Researcher: The target is a gamma-glutamylcyclotransferase family protein from Bacillaceae: MKLFVYGTLMTGEGNHFFLTKARRLADRARVKGDLYDTGFGYPALVRGDGDVWGELYEVTSELLPAIDELEGFRAGRNWNLYYRTTTDVITNFGLQKALVYYYNKPVQSGNKIYSGDWKARS

The starting nanobody, numbered sequentially, is: QVQLVESGGGLVQAGGSLRLSCGASGTSVSILIMGWYRQASGKQRELVASILGSGYTIYADSVKGRFTISRDNAKNTVYLQMNSLKPEDTAVYYCKARYAGAGDGDAYWGQGTQVTVSS

Folding the sequences together gives this model.
């Protein structure tokens, strides 16, 4: 399974240790959407027409439930912090379908990261 | 509110063993993402091991095969068994807890316990 990451799971970020055994398929990729700083030390991806930059990984069926737990997602409940779904990921080797986590809480318009890049937020 | 208390640190010779304990109160460890972090003098705090509410475990490469994280739900306690200790393992060890779905800004930390490994 392919997973697009744009926040704390990226290389050099605080939760990247979840992905140390996962194969990185792209060092730099993007999805359509808008990126916000939550103010809690992690980003929010929401639906939108912008570009959001990240990394693409191959993850196993054994690893995915652990990442779901980290992201506060479980299928069939309405109080998830993030929702996991499939999206189109634009890479230098073509369009790829991948899993992604969308933020499921309100964002503040003043916290938009206009670069779309969590690593360039400051 | 969740409170964490570490114990079991101390001075040990290289090759020796220690067991750290993190007692939790205010909620059950079975619903928390628990972890051990360490900070050596002059360095950034780094993950050592984590255990999720599901029981899934993660280890830093530097400790894999030597350290074991475990959880005792009846005692509401998380442990770090540290074997084959090296001088490089010298650090203050911190217990961290958070609810699944919470960010790092909502995490609870213990006060830390010193581990010193002599050569």
């Amino acid at each position: 399974m392919k997973l697009f990451v744009y926040g704390t799971l990226m290389t050099g970020e605080g939760n990247h240790f979840f992905l140390t055994k996962a194969r990185r398929l792209a060092d730099r990729a993007r999805v359509k959407g808008d990126l916000y700083d939550t103010g809690f030390g992690y980003p929010a991806l929401v639906r939108g027409d912008g570009d959001v930059w990240g990394e693409l990984y191959e993850v196993t069926s054994e690893l995915l439930p652990a990442i779901d737990e980290l992201e506060g997602f479980r299928a069939g409940r309405n109080w998830n912090l993030y929702y996991r779904t499939t999206t189109d990921v634009i890479t230098n080797f073509g369009l790829q379908k991948a899993l992604v986590y969308y933020y499921n809480k309100p964002v503040q318009s003043g916290n938009k990261i206009y670069s779309g890049d969590w690593k360039a937020r400051s | 509110q969740v409170q964490l208390v570490e114990s079991g640190g101390g001075l040990v010779q290289a090759g020796g063993s220690l067991r750290l304990s993190c007692g939790a109160s205010g909620t059950s460890v079975s619903i928390l993402i628990m972890g051990w972090y360490r900070q050596a003098s002059g360095k950034q705090r780094e993950l050592v091991a984590s255990i999720l509410g599901s029981g899934y475990t993660i280890y830093a490469d530097s400790v894999k095969g030597r350290f074991t994280i475990s959880r005792d739900n009846a005692k509401n306690t998380v442990y770090l068994q540290m074997n084959s200790l090296k001088p490089e393992d010298t650090a203050v060890y911190y217990c961290k807890a958070r609810y699944a779905g919470a960010g790092d800004g909502d995490a609870y930390w213990g006060q830390g316990t010193q581990v010193t490994v002599s050569s």

Modeller: All structures and binding effects here are computed estimates, with no experimental test behind them.

Researcher: What does Leu52Ile do in the binder's CDR2? The leucine rests against target Phe18, Ala66 and Glu69.

Modeller: It is computed to be strongly unfavorable, and no reliable binding pose emerges. Isoleucine is equally large and hydrophobic but branches nearer the backbone, so shape probably matters here.

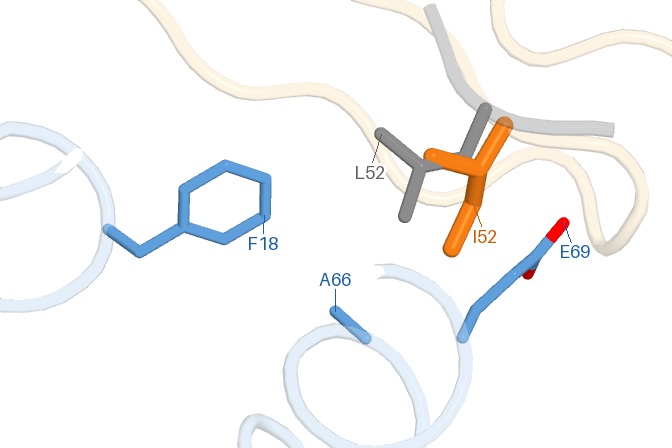
Leu52Ile, with the old side chain in gray, the new one in orange, and target Phe18, Ala66 and Glu69 in blue. Throughout, dashed lines are the polar contacts of just the one model drawn; the text goes by what most predictions agree on, which may be fewer bonds.

Researcher: What about Leu52Thr/Ser54Leu? Besides that leucine, it replaces a serine whose backbone and side chain both hydrogen-bond to target Glu69.

Modeller: The pair is computed to be unfavorable, with an uncertain pose. Threonine offers less nonpolar surface and leucine has no hydroxyl, so either mutation could be responsible.

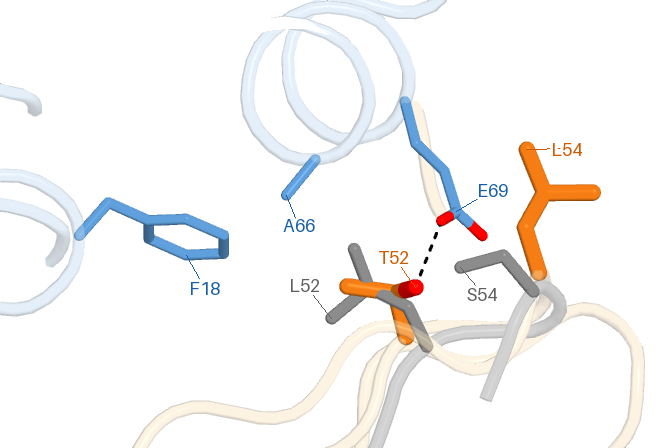
Leu52Thr/Ser54Leu beside target Phe18, Ala66 and Glu69.

Researcher: And Tyr56Ile, where the CDR2 tyrosine lies against target Ala66?

Modeller: This variant is computed to be highly unfavorable and cannot be placed with confidence. A broad ring may cover the small helical alanine in a way isoleucine cannot.

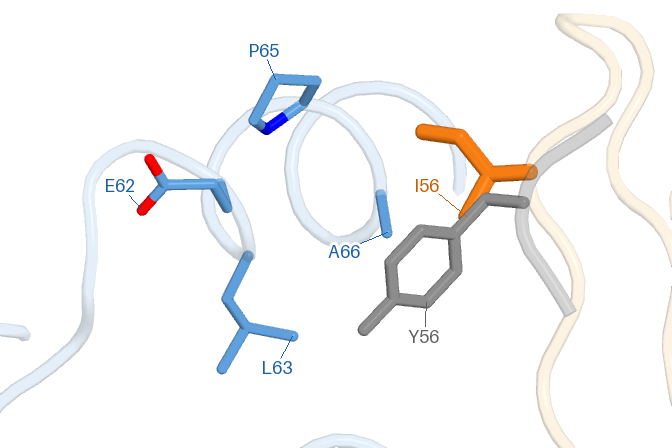
Tyr56Ile with target Glu62, Leu63, Pro65 and Ala66.

Researcher: In CDR3, Arg98 grazes target Asn15 and Leu70, and Asp104 grazes target Tyr42. How does Arg98Pro/Asp104Phe fare?

Modeller: Its computed effect is unfavorable, and the new contacts are unresolved. Proline might distort the loop, or phenylalanine might fit poorly in place of a small charged residue.

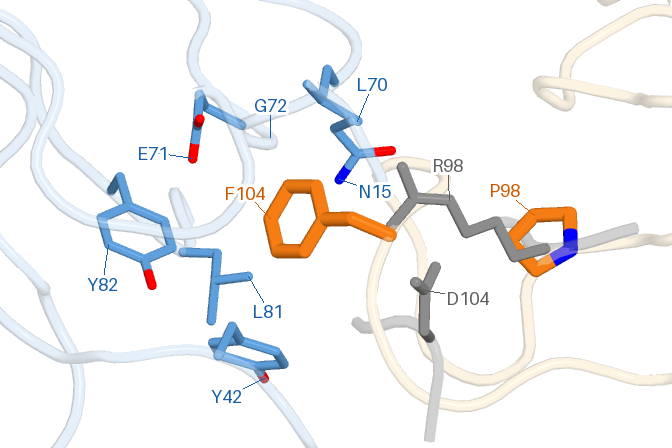
Arg98Pro/Asp104Phe laid onto the parent's pose, near target Asn15, Tyr42 and Leu70.

Researcher: Suppose that arginine alone changes, as Arg98Tyr.

Modeller: That is computed to be favorable, and the variant becomes the parent. The tyrosine lies against target Asn15 and hydrogen-bonds to it, although binder Ala100 loses its packing with target Glu69. A rigid ring with a polar tip seems to suit this loop asparagine.

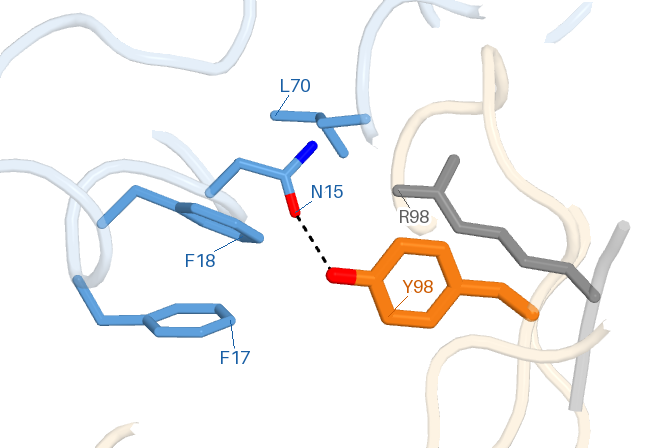
Arg98Tyr with target Asn15, Phe17, Phe18 and Leu70.

Researcher: What happens with Ile33Phe/Ala100Arg? Ile33 in CDR1 contacts target Leu70, while Ala100 in CDR3 now only brushes target Glu69 and Leu70.

Modeller: Together they are computed to be favorable, and both pass into the parent. The pose shifts, and binder Phe33 meets the target's helical Phe17 and Phe18. Binder Arg100 forms a salt bridge with target Glu71, hydrogen-bonds to Thr8 and the Leu70 backbone, and lies along Tyr42 and Leu81. Target Leu70 also gains packing from binder Leu32 and Tyr98 but loses a backbone hydrogen bond with binder Gly101. Aromatic clustering and charge pairing could both help, though their contributions cannot be separated.

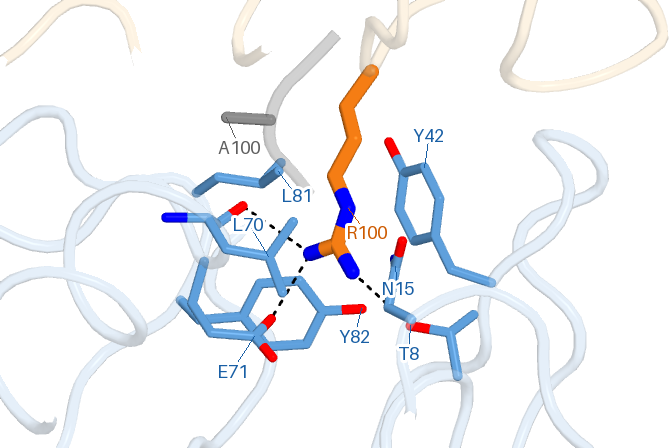
Ala100Arg, with the old binder laid onto the new pose, among target Thr8, Tyr42, Leu70, Glu71 and Leu81.

Researcher: Binder Gly53 hydrogen-bonds through its backbone to target Glu69. What does Gly53Tyr give?

Modeller: A change computed to be very unfavorable, without a dependable pose. This CDR2 position may need a backbone conformation that glycine adopts easily, or may lack room for a ring.

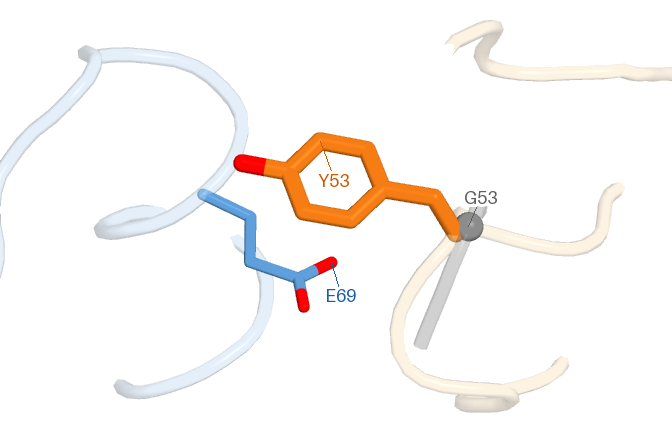
Gly53Tyr next to target Glu69.

Researcher: And Leu32Pro, at the CDR1 leucine that now leans on target Leu70?

Modeller: Proline there is computed to be strongly unfavorable, leaving the binding geometry uncertain. It removes a backbone NH, restricts the loop and has less reach, any of which could disturb the packing.

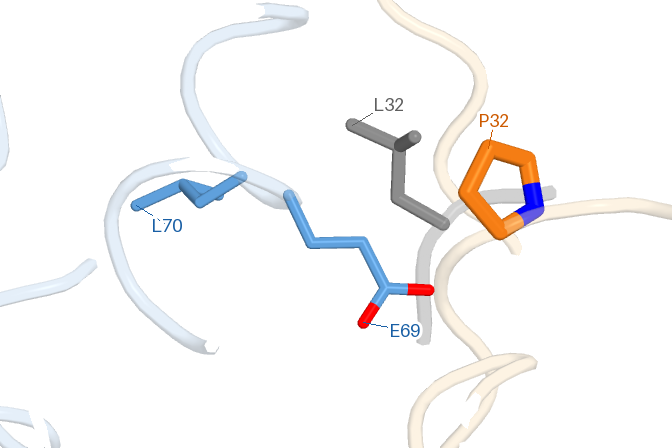
Leu32Pro beside target Glu69 and Leu70.

Researcher: How about Gly105Asn/Asp106Pro in CDR3? Both original residues skim target Phe40, and the aspartate also skims target Gly41.

Modeller: The computed result is unfavorable by a wide margin, with no trustworthy pose. Such light contacts hardly explain it, but losing a glycine while adding a proline may reshape CDR3.

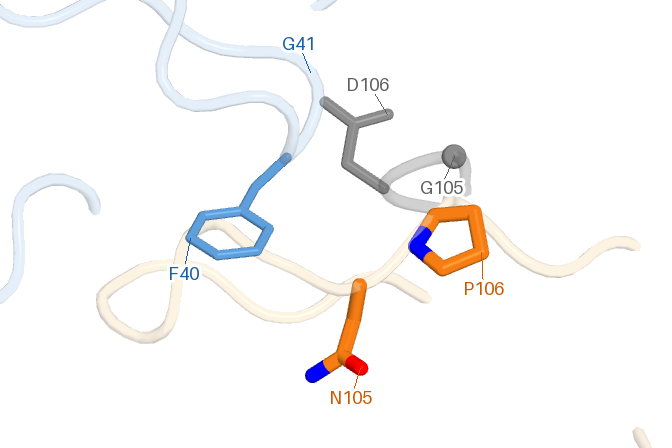
Gly105Asn/Asp106Pro laid onto the parent's pose, near target Phe40 and Gly41.

Researcher: Back at the binder leucine touching target Leu70, what does Leu32Ile do?

Modeller: It is computed to be favorable and joins the parent. Isoleucine touches the same target leucine, so the contacts do not explain the gain. Its branching might fit better or steady CDR1.

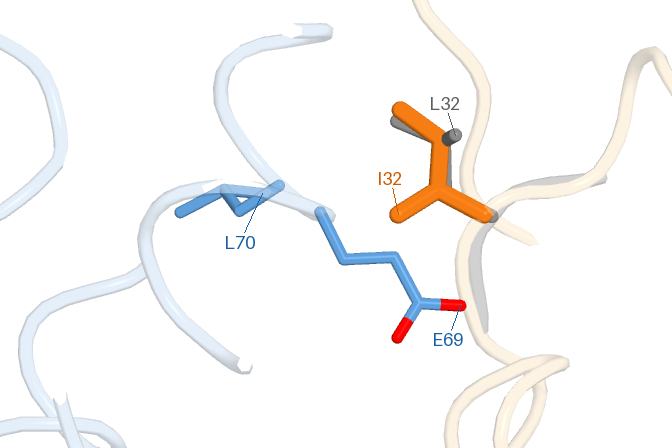
Leu32Ile beside target Glu69 and Leu70.

Researcher: Consider Ile58Met/Asp106Tyr. Ile58 in CDR2 sits against target Phe17 and Phe18, and binder Asp106 has only glancing contact with target Phe40 and Gly41.

Modeller: This combination is computed to be unfavorable. Methionine keeps both phenylalanine contacts, and tyrosine packs against target Phe40 and Gly41 and hydrogen-bonds to their backbone. However, binder Phe33 loses the packing it has with target Leu70 in the parent. That loss, or methionine's flexibility, may outweigh the added contacts.

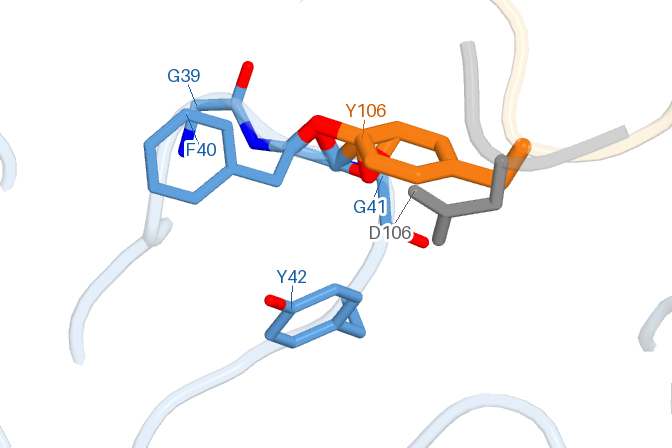
Asp106Tyr with target Gly39, Phe40, Gly41 and Tyr42.

Researcher: What about Gly53Met, at the glycine whose backbone bonds to target Glu69?

Modeller: It is computed to be highly unfavorable, and its placement is unreliable. A flexible chain fares poorly just as the ring does, which suggests a need for glycine's small size or backbone freedom.

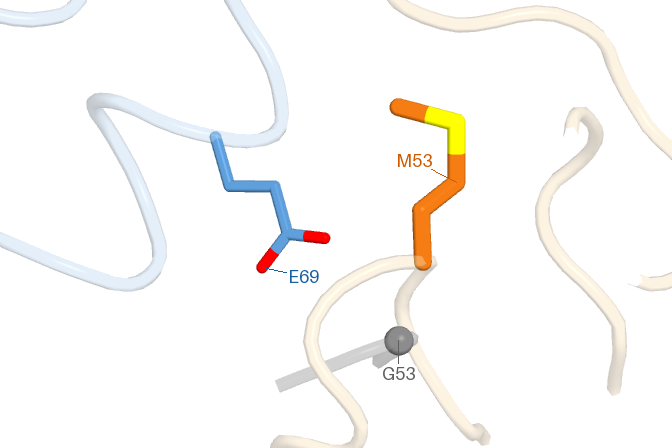
Gly53Met next to target Glu69.

Researcher: Leu52Tyr/Ser54Asn replaces the leucine against target Phe18, Ala66 and Glu69, and the serine bonded to that glutamate. What follows?

Modeller: The two are computed to be very unfavorable together, and no clear pose results. Tyrosine may be too bulky, and asparagine may misplace the hydrogen bond, but neither effect is isolated.

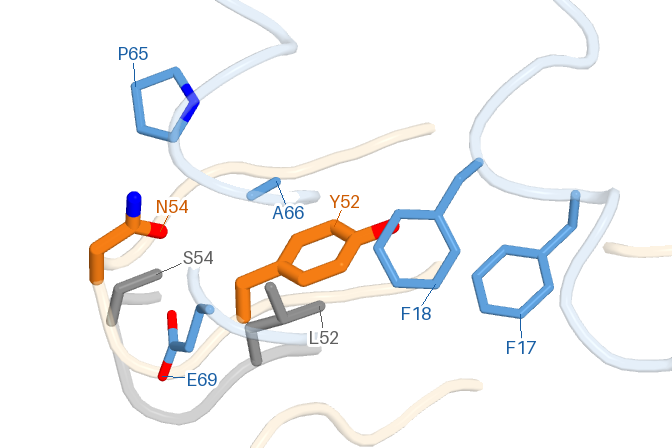
Leu52Tyr/Ser54Asn among target Phe17, Phe18, Pro65, Ala66 and Glu69.

Researcher: Binder Tyr98 hydrogen-bonds to target Asn15 and packs against it and Leu70. What if Tyr98Arg restores the starting residue?

Modeller: Reverting is computed to be strongly unfavorable. Arginine only grazes those two residues, and binder Arg100 loses its salt bridge to target Glu71 and its packing with Tyr42 and Leu81. The tyrosine apparently helps position Arg100 as well as making its own contacts.

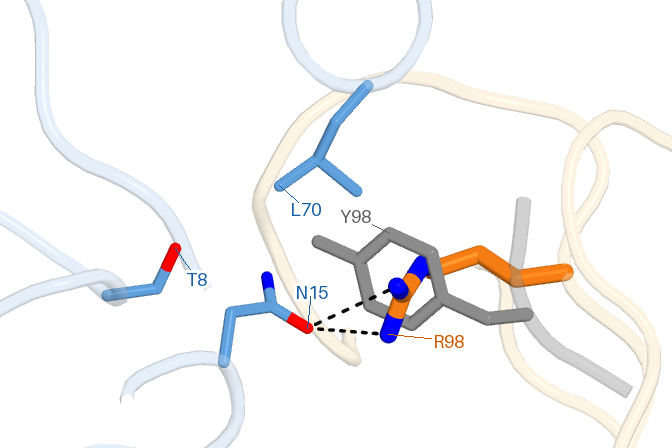
Tyr98Arg with target Thr8, Asn15 and Leu70.

Researcher: And Tyr98Leu, at that same tyrosine?

Modeller: Leucine is also computed to be unfavorable by a large margin. It keeps just a faint contact with target Leu70, and binder Arg100 again loses its salt bridge. Since leucine is neutral, repulsion between arginines cannot explain both results. Tyrosine's ring and hydroxyl are the likelier requirement.

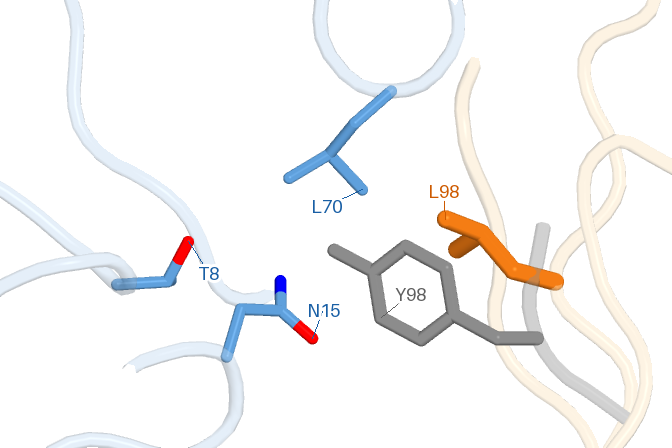
Tyr98Leu with target Thr8, Asn15 and Leu70.

Researcher: What does Ile58Trp do, where the isoleucine meets target Phe17 and Phe18?

Modeller: The mutation is computed to be highly unfavorable, with no convincing pose. Aromatic neighbors can suit tryptophan, but it is probably too large for this space.

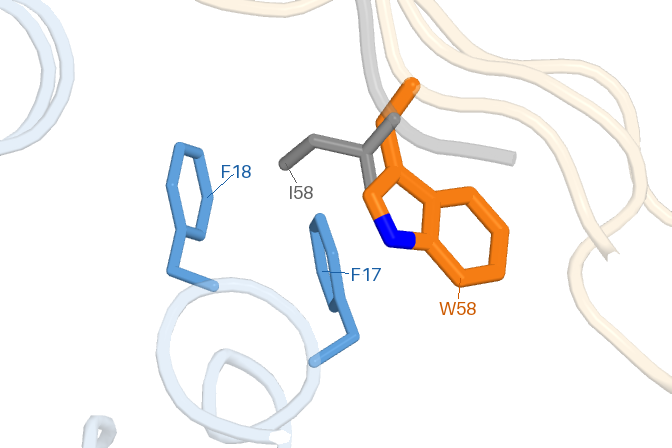
Ile58Trp beside target Phe17 and Phe18.

Researcher: Which design comes out best overall?

Modeller: The one carrying Leu32Ile/Ile33Phe/Arg98Tyr/Ala100Arg, which is computed to be far more favorable than the start and has a confidently predicted interface: QVQLVESGGGLVQAGGSLRLSCGASGTSVSIIFMGWYRQASGKQRELVASILGSGYTIYADSVKGRFTISRDNAKNTVYLQMNSLKPEDTAVYYCKAYYRGAGDGDAYWGQGTQVTVSS

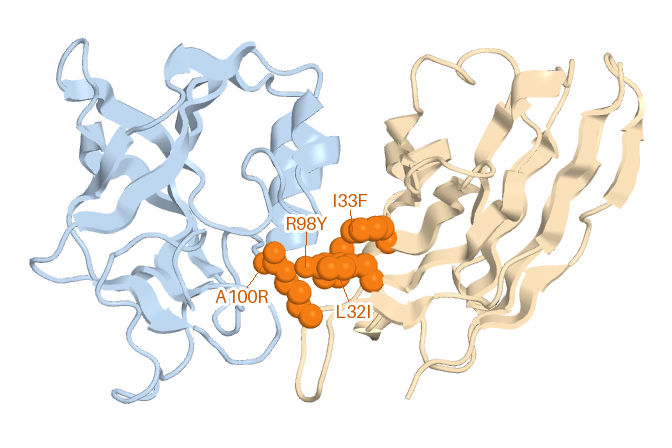
The final complex, with the target in pale blue, the binder in pale orange and side chains that differ from the start as orange spheres.

Researcher: What does this target want from a binder?

Modeller: The predictions favor closely fitted hydrophobic side chains over its helices. Target Phe17 and Phe18 meet binder Phe33 and Ile58, with binder Leu47 and Ser50 also against Phe17. Target Leu70 is covered by binder Ile32, Phe33 and Tyr98. In CDR2, they favor Leu52 between target Phe18, Ala66 and Glu69, the Tyr56 ring over target Leu63 and Ala66, and the small Gly53 and Ser54 hydrogen-bonding to target Glu69.

In CDR3, they favor a hydrogen-bonding aromatic, Tyr98, at target Asn15, together with a long, positive Arg100 that reaches target Thr8 and Glu71. The binder's framework adds a salt bridge from Asp61 to target Lys21.

The predictions argue against isoleucine at binder positions 52 and 56, large side chains at 53, tryptophan at 58, and arginine or leucine at 98. Every variant introducing a proline is also computed to be unfavorable, although only Leu32Pro isolates that effect. Added contacts near target Phe40 do not guarantee a gain, so preserving the fit around target Phe17, Phe18 and Leu70 appears the safer priority.